Reshaping a nanobody against a Thermomonas hemerythrin domain

The starting design was a 124-residue nanobody lying across a largely helical face of its target, a hemerythrin domain-containing protein from Thermomonas. Every structure here, and every verdict on binding, came from computation rather than measurement.

The target sequence: MPETIYDALRESHEIQRSLCRKLLRAKPGTQDRISLFKQLHTELAAHAAAEERFLYAPVLMHDAGLDSSRHALHEHHEMDELVEDLHKADAEGGQWLAVARKLSEKVHHHLREEEKKFFQVTGKILDDKQKVLAAKKYRKDYARMLAKLRA

The starting nanobody: DVQLVESGGGLVHPGGSLRLSCAASGRTSSILVMGWFRQAPGKDREFVAAISVDLGFTYYADSVQGRFTISRDNDKNSVYLQMNSLKPEDTAVYYCAAVVDDPDRDGGYLDMYWGRGTQVTVSS

Predicted complex (target, then binder):
């Protein structure tokens, strides 16, 4: 079977989990915290933008997808707030790690809910051809967003 | 912002047909999905049909599958709902809706916009 939207999204989910682990292990006072945070933020933003456009939006209007999509969008907003909090925090201060842990926890919670619940809900709304086309459109938009955010 | 104006509602006998139109104006290039909901008196608003602008796919509620067809015109500013084989239970106010990518909110937040609705009455 060709790649589906769920295969493409899971690839990004593994990147996010890995970046969260590396971020929490980065030593205070090193450029690793700044660099890893930039990498995580970039991945989160590009993933969320393309995911919202090519998974959430198509299913948002459907009765079966409406509540789940609104919940997922709210979680994206909460993660954005935590990213902003971490950006403002002193990278060498004790508060930075506390905020980074909260962000990591929220990311892991969001990804688990998507993989266990939301993908099942949307899988009943989209047919196989739609899942494959959504993957292609997601990847193109994800790559576009990465280039924009890294410029 | 996006403004949505519905038209084409009316009274029709069971088995008849109607075509609803929804014209979008404003930031129409940011529209990702357009669609229709309906609300009968005393009931919750329910999904009817949607069309994804970029994916080109259509989605229908089970209750209208095979009877209703959603389409979009070539300039992407209007959507239509062709309603065939109408039944009394299709009687409702029909609302046009759009899902819009708000470029002023970095991070890709989606907004839904609604029209004012157009009445469809199916009665013998």
């Amino acid at each position: 079977m060709p790649e589906t939207i769920y295969d493409a999204l899971r690839e990004s989910h593994e990147i996010q989990r890995s970046l969260c682990r590396k971020l929490l292990r980065a030593k205070p006072g090193t450029q690793d915290r700044i660099s890893l945070f930039k990498q995580l933020h970039t991945e989160l933003a590009a993933h969320a933008a393309a995911e919202e456009r090519f998974l959430y939006a198509p299913v948002l209007m459907h009765d079966a997808g409406l509540d789940s999509s609104r919940h997922a969008l709210h979680e994206h907003h909460e993660m954005d707030e935590l990213v902003e909090d971490l950006h403002k925090a002193d990278a060498e201060g004790g508060q930075w790690l506390a905020v980074a842990r909260k962000l990591s926890e929220k990311v892991h919670h969001h990804l688990r809910e998507e993989e266990k619940k939301f993908f099942q809900v949307t899988g009943k709304i989209l047919d196989d051809k739609q899942k494959v086309l959504a993957a292609k459109k997601y990847r193109k938009d994800y790559a576009r967003m990465l280039a924009k955010l890294r410029a | 912002d996006v403004q949505l104006v519905e038209s084409g509602g009316g009274l029709v006998h069971p088995g008849g047909s109607l075509r609803l139109s929804c014209a979008a104006s404003g930031r129409t290039s940011s529209i990702l999905v357009m669609g229709w909901f309906r609300q009968a008196p005393g009931k919750d608003r329910e999904f009817v049909a949607a069309i994804s602008v970029d994916l080109g796919f259509t989605y229908y509620a089970d209750s209208v599958q095979g009877r209703f067809t959603i389409s979009r015109d070539n300039d992407k500013n209007s959507v239509y709902l062709q309603m065939n084989s109408l039944k009394p239970e299709d009687t409702a106010v029909y609302y046009c809706a759009a899902v819009v990518d708000d470029p002023d909110r970095d991070g890709g937040y989606l907004d839904m916009y609604w029209g004012r609705g157009t009445q469809v009455t199916v009665s013998s």

Residues are numbered sequentially along each chain, without an antibody scheme. At the centre sat the target's Met61, a loop residue surrounded by the binder's Val33, Phe37, Phe47, Ala50, Val99 and Met112. On one side CDR2 reached the target helix bearing Leu133, and on the other CDR3 stretched toward the target's Asp80. This was the first working design, the best so far, on which a mutant was built and against which it was judged.

The first mutant changed leucine 55 to alanine and leucine 110 to tyrosine. Leu55, in CDR2, had touched the target's Phe54, Pro58, Leu133 and Lys137, and Leu110, in CDR3, its Glu52, Tyr56, Ala57 and Leu73. With both changes in place, predicted binding was far weaker. Alanine reached only Phe54, while tyrosine hydrogen-bonded to the target's backbone but left Tyr56 and Ala57. Lost nonpolar packing probably outweighed the new bonds.

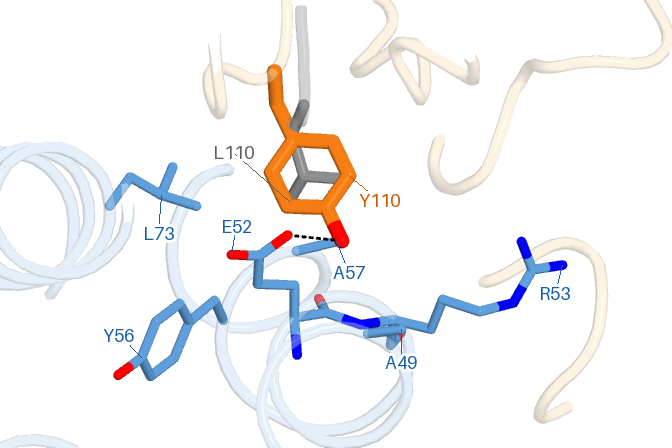
Leucine 110 to tyrosine, with the old side chain gray, the new one orange, and target residues including Glu52, Tyr56 and Leu73 blue. Throughout, dashed lines are the polar contacts of just the one model drawn; some don't hold up in repeat predictions, and the text doesn't count them.

Next came leucine 55 to aspartate, at that same largely nonpolar patch, and aspartate 101 to isoleucine, where CDR3 had formed a salt bridge with the target's Arg53. The predicted effect was weaker binding. Asp55 paired with the target's Lys137 but gave up its other contacts, and Ile101 found no steady partner. The new salt bridge apparently did not repay those losses.

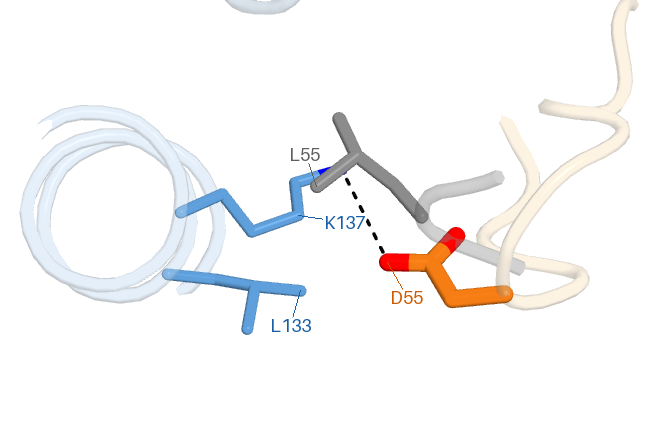
Leucine 55 to aspartate beside the target's Leu133 and Lys137, with the old binder laid onto the new pose.

Within CDR3, valine 99 to alanine was paired with tyrosine 109 to valine. Val99 had rested on the target's Ala57, Leu60 and Met61, and Tyr109 had hydrogen-bonded to its His77 and Asp80. Given these changes, the nanobody was expected to bind worse. Ala99 only grazed the central patch, and Val109 made a backbone hydrogen bond with the target's Glu52 instead. A looser centre was one plausible cause.

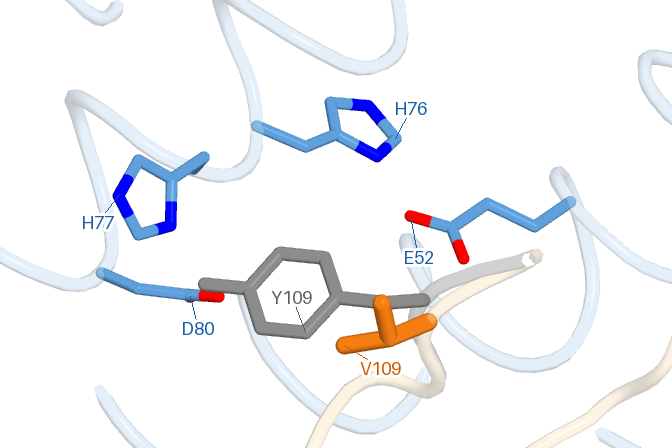
Tyrosine 109 to valine, with the target's Glu52, His77 and Asp80.

Another mutant combined leucine 55 to asparagine with tyrosine 109 to threonine, replacing side chains that had met the target around Phe54 and His77, respectively. With this pair, modelled binding was much weaker than for the working design. Asn55 retained only the target's Leu133, and Thr109 merely brushed its Glu52. Both flanks seemed to lose grip, despite a new salt bridge from the binder's Arg105 to the target's Asp80.

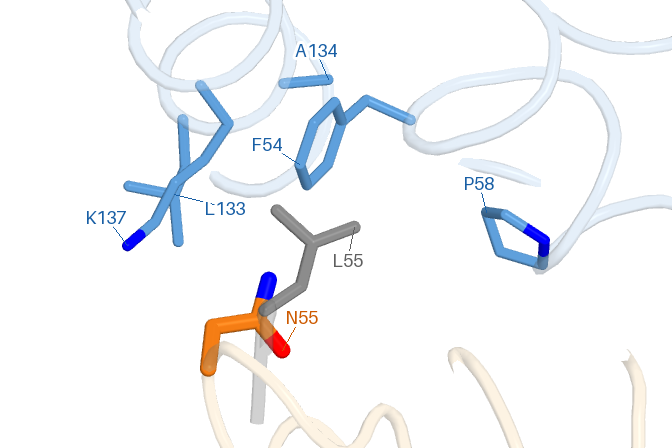
Leucine 55 to asparagine among the target's Phe54, Pro58, Leu133 and Lys137.

Then came glycine 35 to serine in CDR1 and alanine 50 to leucine in CDR2. Gly35 had scarcely reached the target's Met61, while Ala50 lay against it. The computed effect was a drop in binding. Both larger residues touched Met61, but the binder's Val33 no longer did, suggesting that extra bulk displaced existing packing.

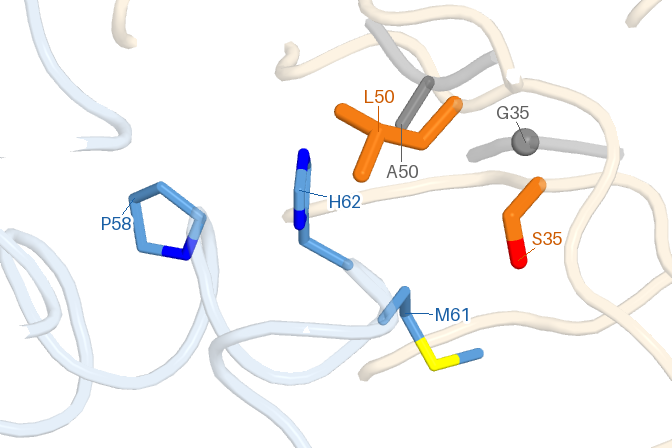
Alanine 50 to leucine and glycine 35 to serine, near the target's Pro58, Met61 and His62.

Alanine 97 to valine and glycine 107 to arginine followed, both in CDR3. Ala97 had skimmed the target's Met61, and Gly107 its Glu52 and Asp80. So altered, the nanobody was expected to bind about as well as before. Val97 met Met61, and Arg107 lay across the target's Ala48 and Ala49 to form a salt bridge with Asp80. The binder's Val99 and Met112 lost some central packing, perhaps cancelling the gains, and neither change was kept.

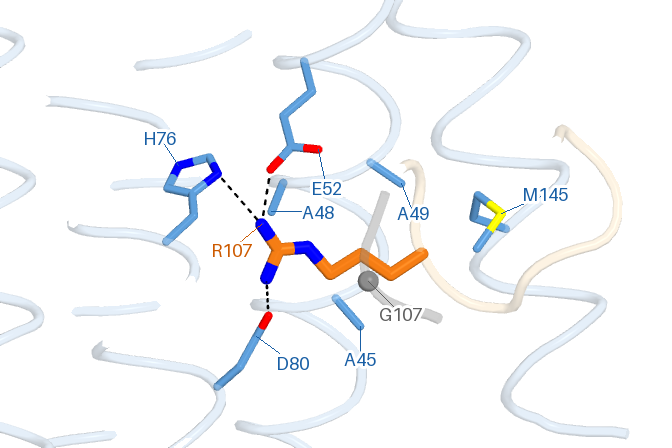
Glycine 107 to arginine, with the target's Ala48, Ala49 and Asp80.

Aspartate 104 to lysine reversed a CDR3 charge that had no lasting contact with the target. With lysine there, predicted binding was about the same. Nearby, the binder's Arg105 and Asp106 gained salt bridges to the target's Asp80 and Lys148, but Lys104 itself stayed unengaged, which may explain the indifference. The starting sequence remained the working design.

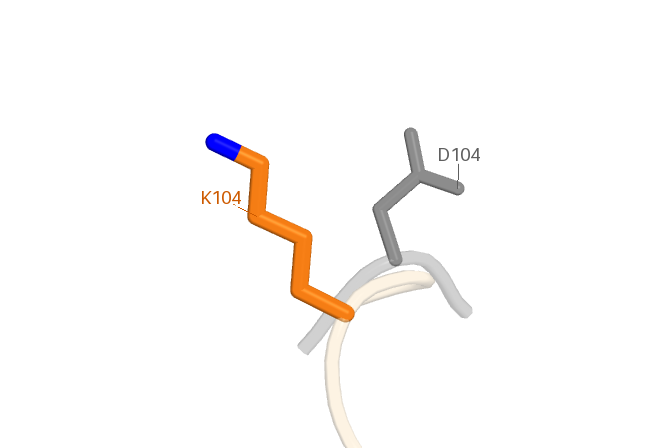
Aspartate 104 to lysine, with no target residue near enough to draw.

Leucine 110 to histidine altered the side chain nestled among the target's Glu52, Tyr56, Ala57 and Leu73. The expected effect was weaker binding. Of those partners, histidine kept only Leu73. As with tyrosine earlier, a flat, more polar ring seemed a poor match for a spot that leucine's branched hydrocarbon filled.

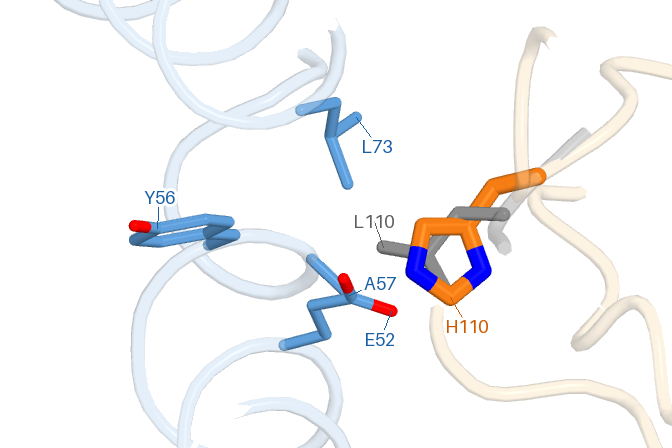
Leucine 110 to histidine among the target's Glu52, Tyr56, Ala57 and Leu73.

The next mutant carried methionine 34 to leucine, in CDR1, and glycine 107 to tyrosine. Met34 had only grazed the target's Met61, and Gly107 its Glu52 and Asp80. Given both, the nanobody was predicted to bind better, and this became the working design. Leu34 stayed marginal, whereas Tyr107 covered the target's Ala45, Ala48, Ala49 and His76 and hydrogen-bonded to Asp80. The binder's Gly108 also gained a backbone hydrogen bond to Glu52. Small alanines leave room for a ring to lie against a helix, so tyrosine was the likelier contributor, though it was never tested alone.

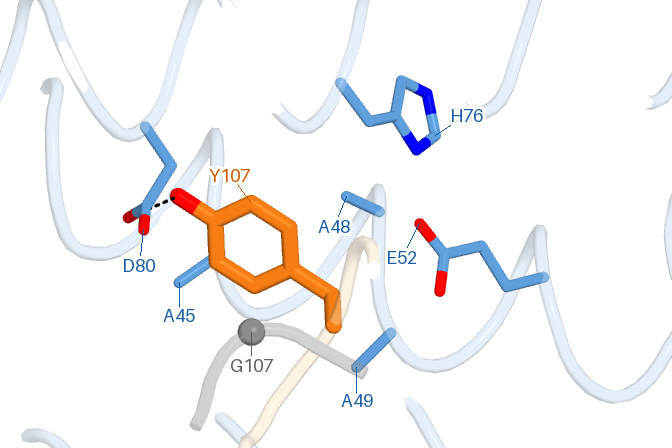
Glycine 107 to tyrosine, with the target's Ala45, Ala48, Ala49, His76 and Asp80.

On that background came leucine 55 to alanine, at the target's Phe54 and Leu133 patch, and tyrosine 107 to phenylalanine, removing the hydroxyl near its Asp80. With these in place, computed binding was essentially unchanged, and the working design stood. Phe107 kept the ring's packing without the hydrogen bond, suggesting that the ring mattered more. Ala55 again touched only the target's Phe54, so leucine was not indispensable in this setting.

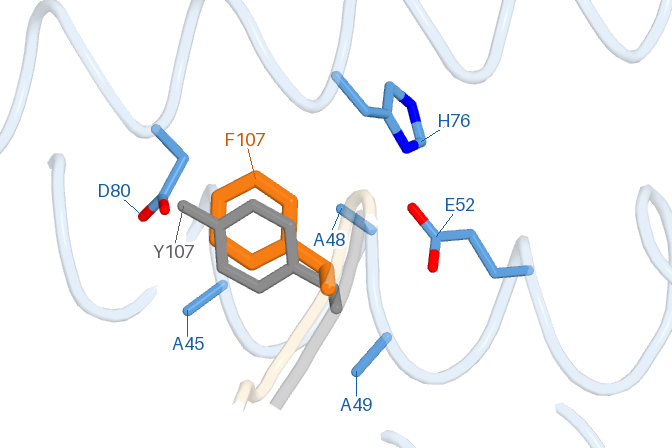
Tyrosine 107 to phenylalanine beside the target's Ala45, Ala48, Ala49 and Asp80.

Phenylalanine 57 to glycine was then joined by glycine 108 to proline. Phe57, in CDR2, had covered the target's Leu126, Gln130 and Leu133, and Gly108 had made the backbone bond to its Glu52. The predicted effect was a large loss of binding. Gly57 hardly reached the target, while Pro108 traded the bond for contact with the target's Ala48 and Ala49. Either the missing ring or proline's rigid backbone, which cannot donate a hydrogen bond, could have been responsible.

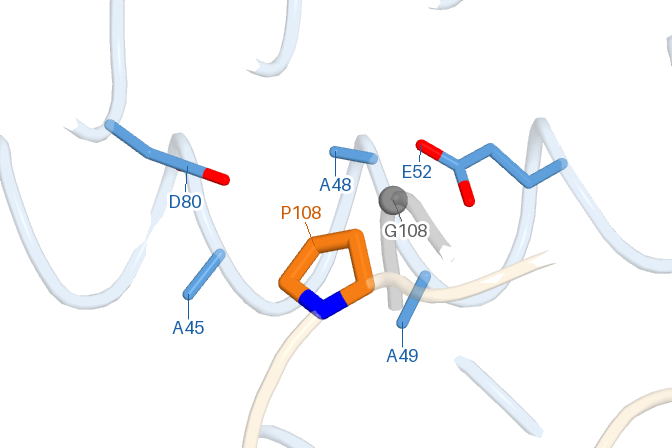
Glycine 108 to proline near the target's Ala48, Ala49 and Glu52, with the old binder overlaid on the new pose.

Next were aspartate 54 to tryptophan and valine 99 to tyrosine. Asp54, in CDR2, had touched the target's Phe54 and paired with its Lys137, while Val99 sat against its Ala57, Leu60 and Met61. Given these rings, the nanobody was expected to bind far worse. It could not be placed reliably on the target, so the new contacts were unknown, and crowding was only a guess.

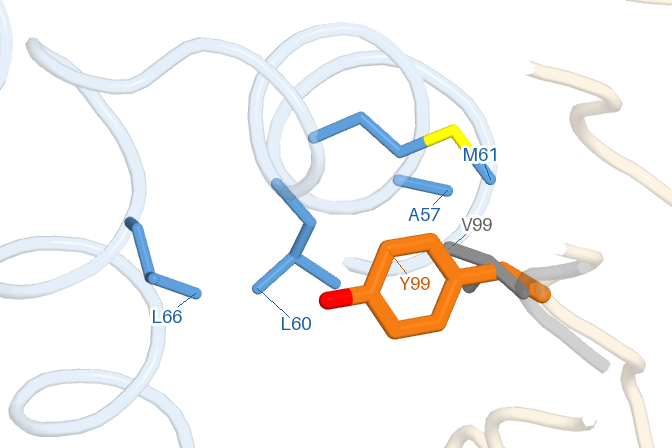
Valine 99 to tyrosine, with the target's Ala57, Leu60, Met61 and Leu66.

Threonine 58 to serine removed a methyl group from a CDR2 residue that just brushed the target's Gln130. With serine in place, predicted binding was stronger, and the change was carried forward. Ser58 was equally peripheral, but the binder's Val33, Leu55 and Ala97 gained contact with the target's Pro58, Ala134 and Met61, respectively, while its own Asp54 lost the salt bridge. The loops may have settled differently, since serine's own contacts did not explain the gain.

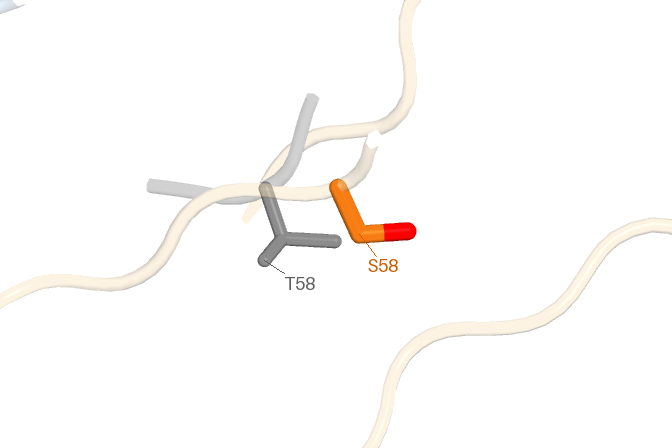
Threonine 58 to serine, with no target residue close enough to show.

Aspartate 106 to lysine changed a CDR3 residue that had leaned on the target's Met145 and formed a salt bridge with its Lys148. The modelled effect was much weaker binding. Lys106 held no steady contact, and the bridge from the binder's Arg105 to the target's Asp80 also disappeared. Repulsion between the lysines probably unsettled this stretch of loop.

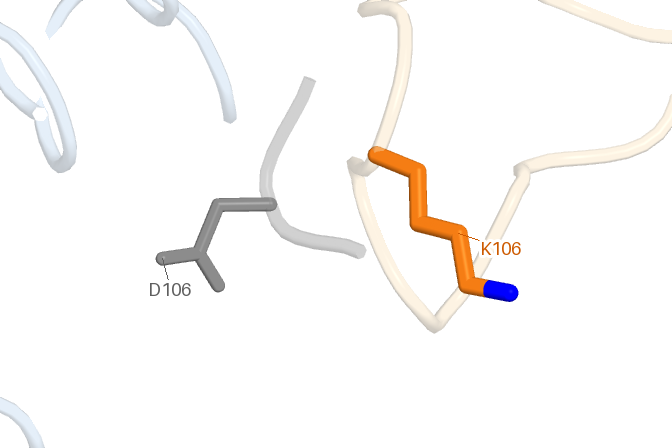
Aspartate 106 to lysine, with the old binder laid onto the new pose and no target residue near enough to draw.

Leucine 34 to phenylalanine came with leucine 55 to valine. Leu34 had skirted the target's Met61, and Leu55 now touched its Phe54, Leu133, Ala134 and Lys137. Carrying both changes, the nanobody was predicted to bind much worse. Val55 lost Ala134, Phe34 remained marginal, and the binder's Asp106 let go of its partners. The local differences seemed too modest to explain this, although residue 34 usually points into a nanobody's core, where a ring might shift the loops.

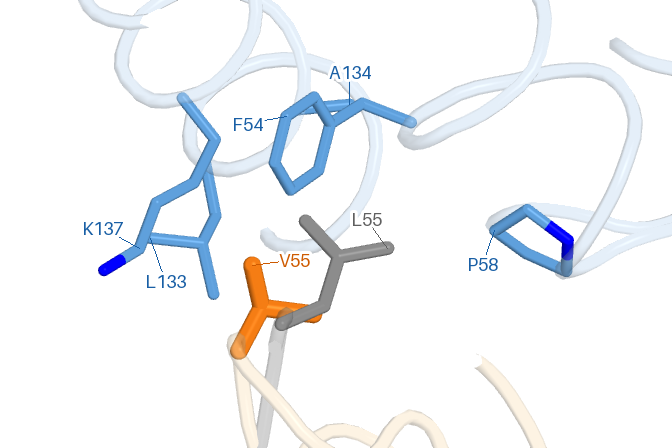
Leucine 55 to valine among the target's Phe54, Leu133, Ala134 and Lys137.

Another CDR2 mutant changed aspartate 54 to glutamine and phenylalanine 57 to leucine. Asp54 had rested on the target's Phe54, and Phe57 on its Leu126, Gln130 and Leu133. With these changes, computed binding was far weaker. Gln54 hydrogen-bonded to the target's Lys137, but Leu57 kept only Gln130, and the binder's Phe47 lost a backbone bond to the target's Asp63. Together with the earlier glycine mutant, this hinted that position 57 needed a broad ring.

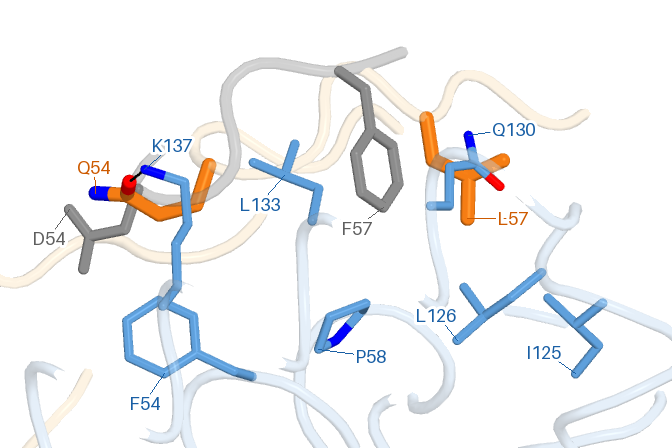
Phenylalanine 57 to leucine and aspartate 54 to glutamine, with the target's Phe54, Leu126, Gln130, Leu133 and Lys137.

Then came aspartate 101 to lysine and tyrosine 109 to glycine. Asp101 had paired with the target's Arg53, and Tyr109 had hydrogen-bonded to its His77 and Asp80. The predicted effect was stronger binding, and both changes entered the working design. Neither new residue made much contact, but the binder's Asp54 took over the salt bridge to Arg53. The contacts did not fully explain the gain. Glycine may have allowed a loop shape that valine and threonine could not, though each came with a second change.

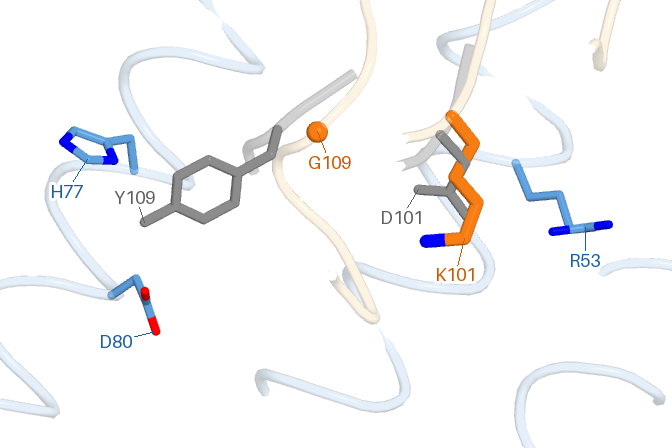
Tyrosine 109 to glycine and aspartate 101 to lysine, with the target's Arg53, His77 and Asp80.

Tyrosine 59 to aspartate was paired with alanine 97 to serine. Tyr59, in CDR2, had lain against the target's Pro58 and hydrogen-bonded to its backbone, while Ala97 touched the target's Met61. Given this pair, the nanobody was expected to bind worse. Asp59 bonded to the target's His62 and Gln130 instead, Ser97 stayed on Met61, and the binder's Val33 left Pro58. Uncovering the proline, or placing a hydroxyl beside methionine, may have cost more than the new bonds returned.

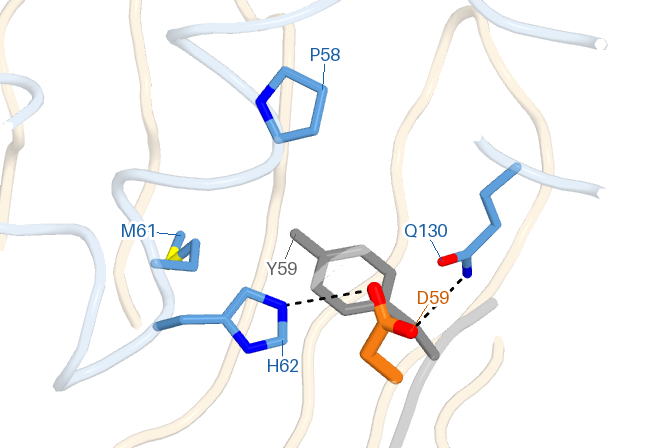
Tyrosine 59 to aspartate near the target's Pro58, His62 and Gln130.

The best design overall therefore carried methionine 34 to leucine, threonine 58 to serine, aspartate 101 to lysine, glycine 107 to tyrosine and tyrosine 109 to glycine. Its interface was modelled with confidence, and it was predicted to bind far better than the start.

Its sequence: DVQLVESGGGLVHPGGSLRLSCAASGRTSSILVLGWFRQAPGKDREFVAAISVDLGFSYYADSVQGRFTISRDNDKNSVYLQMNSLKPEDTAVYYCAAVVKDPDRDYGGLDMYWGRGTQVTVSS

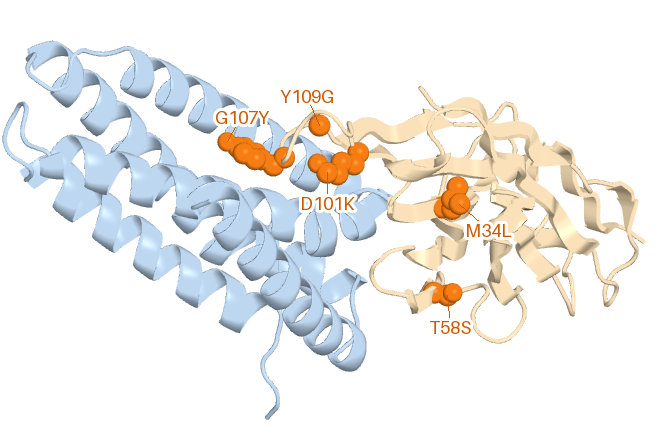
The whole final complex, with the target pale blue, the binder pale orange, and side chains that differ from the start as orange spheres.

What the predictions favored was a snug nonpolar cradle for the target's Met61, built from the binder's Val33, Phe37, Phe47, Ala50, Ala97, Val99 and Met112. Around it they favored leucine at binder position 110, an aromatic ring at 107 over the target's alanines, and aspartate at 106 facing the target's Lys148. Serine was preferred at 58, and paired changes pointed, less certainly, to rings at 57 and 59 and glycines at 108 and 109. Leucine was the safest choice at 55, although alanine was once tolerated. The predictions argued against crowding or hollowing out the cradle, polar side chains at 55, polar rings at 110 and a positive charge at 106, and above all against giving up nonpolar packing for an extra hydrogen bond.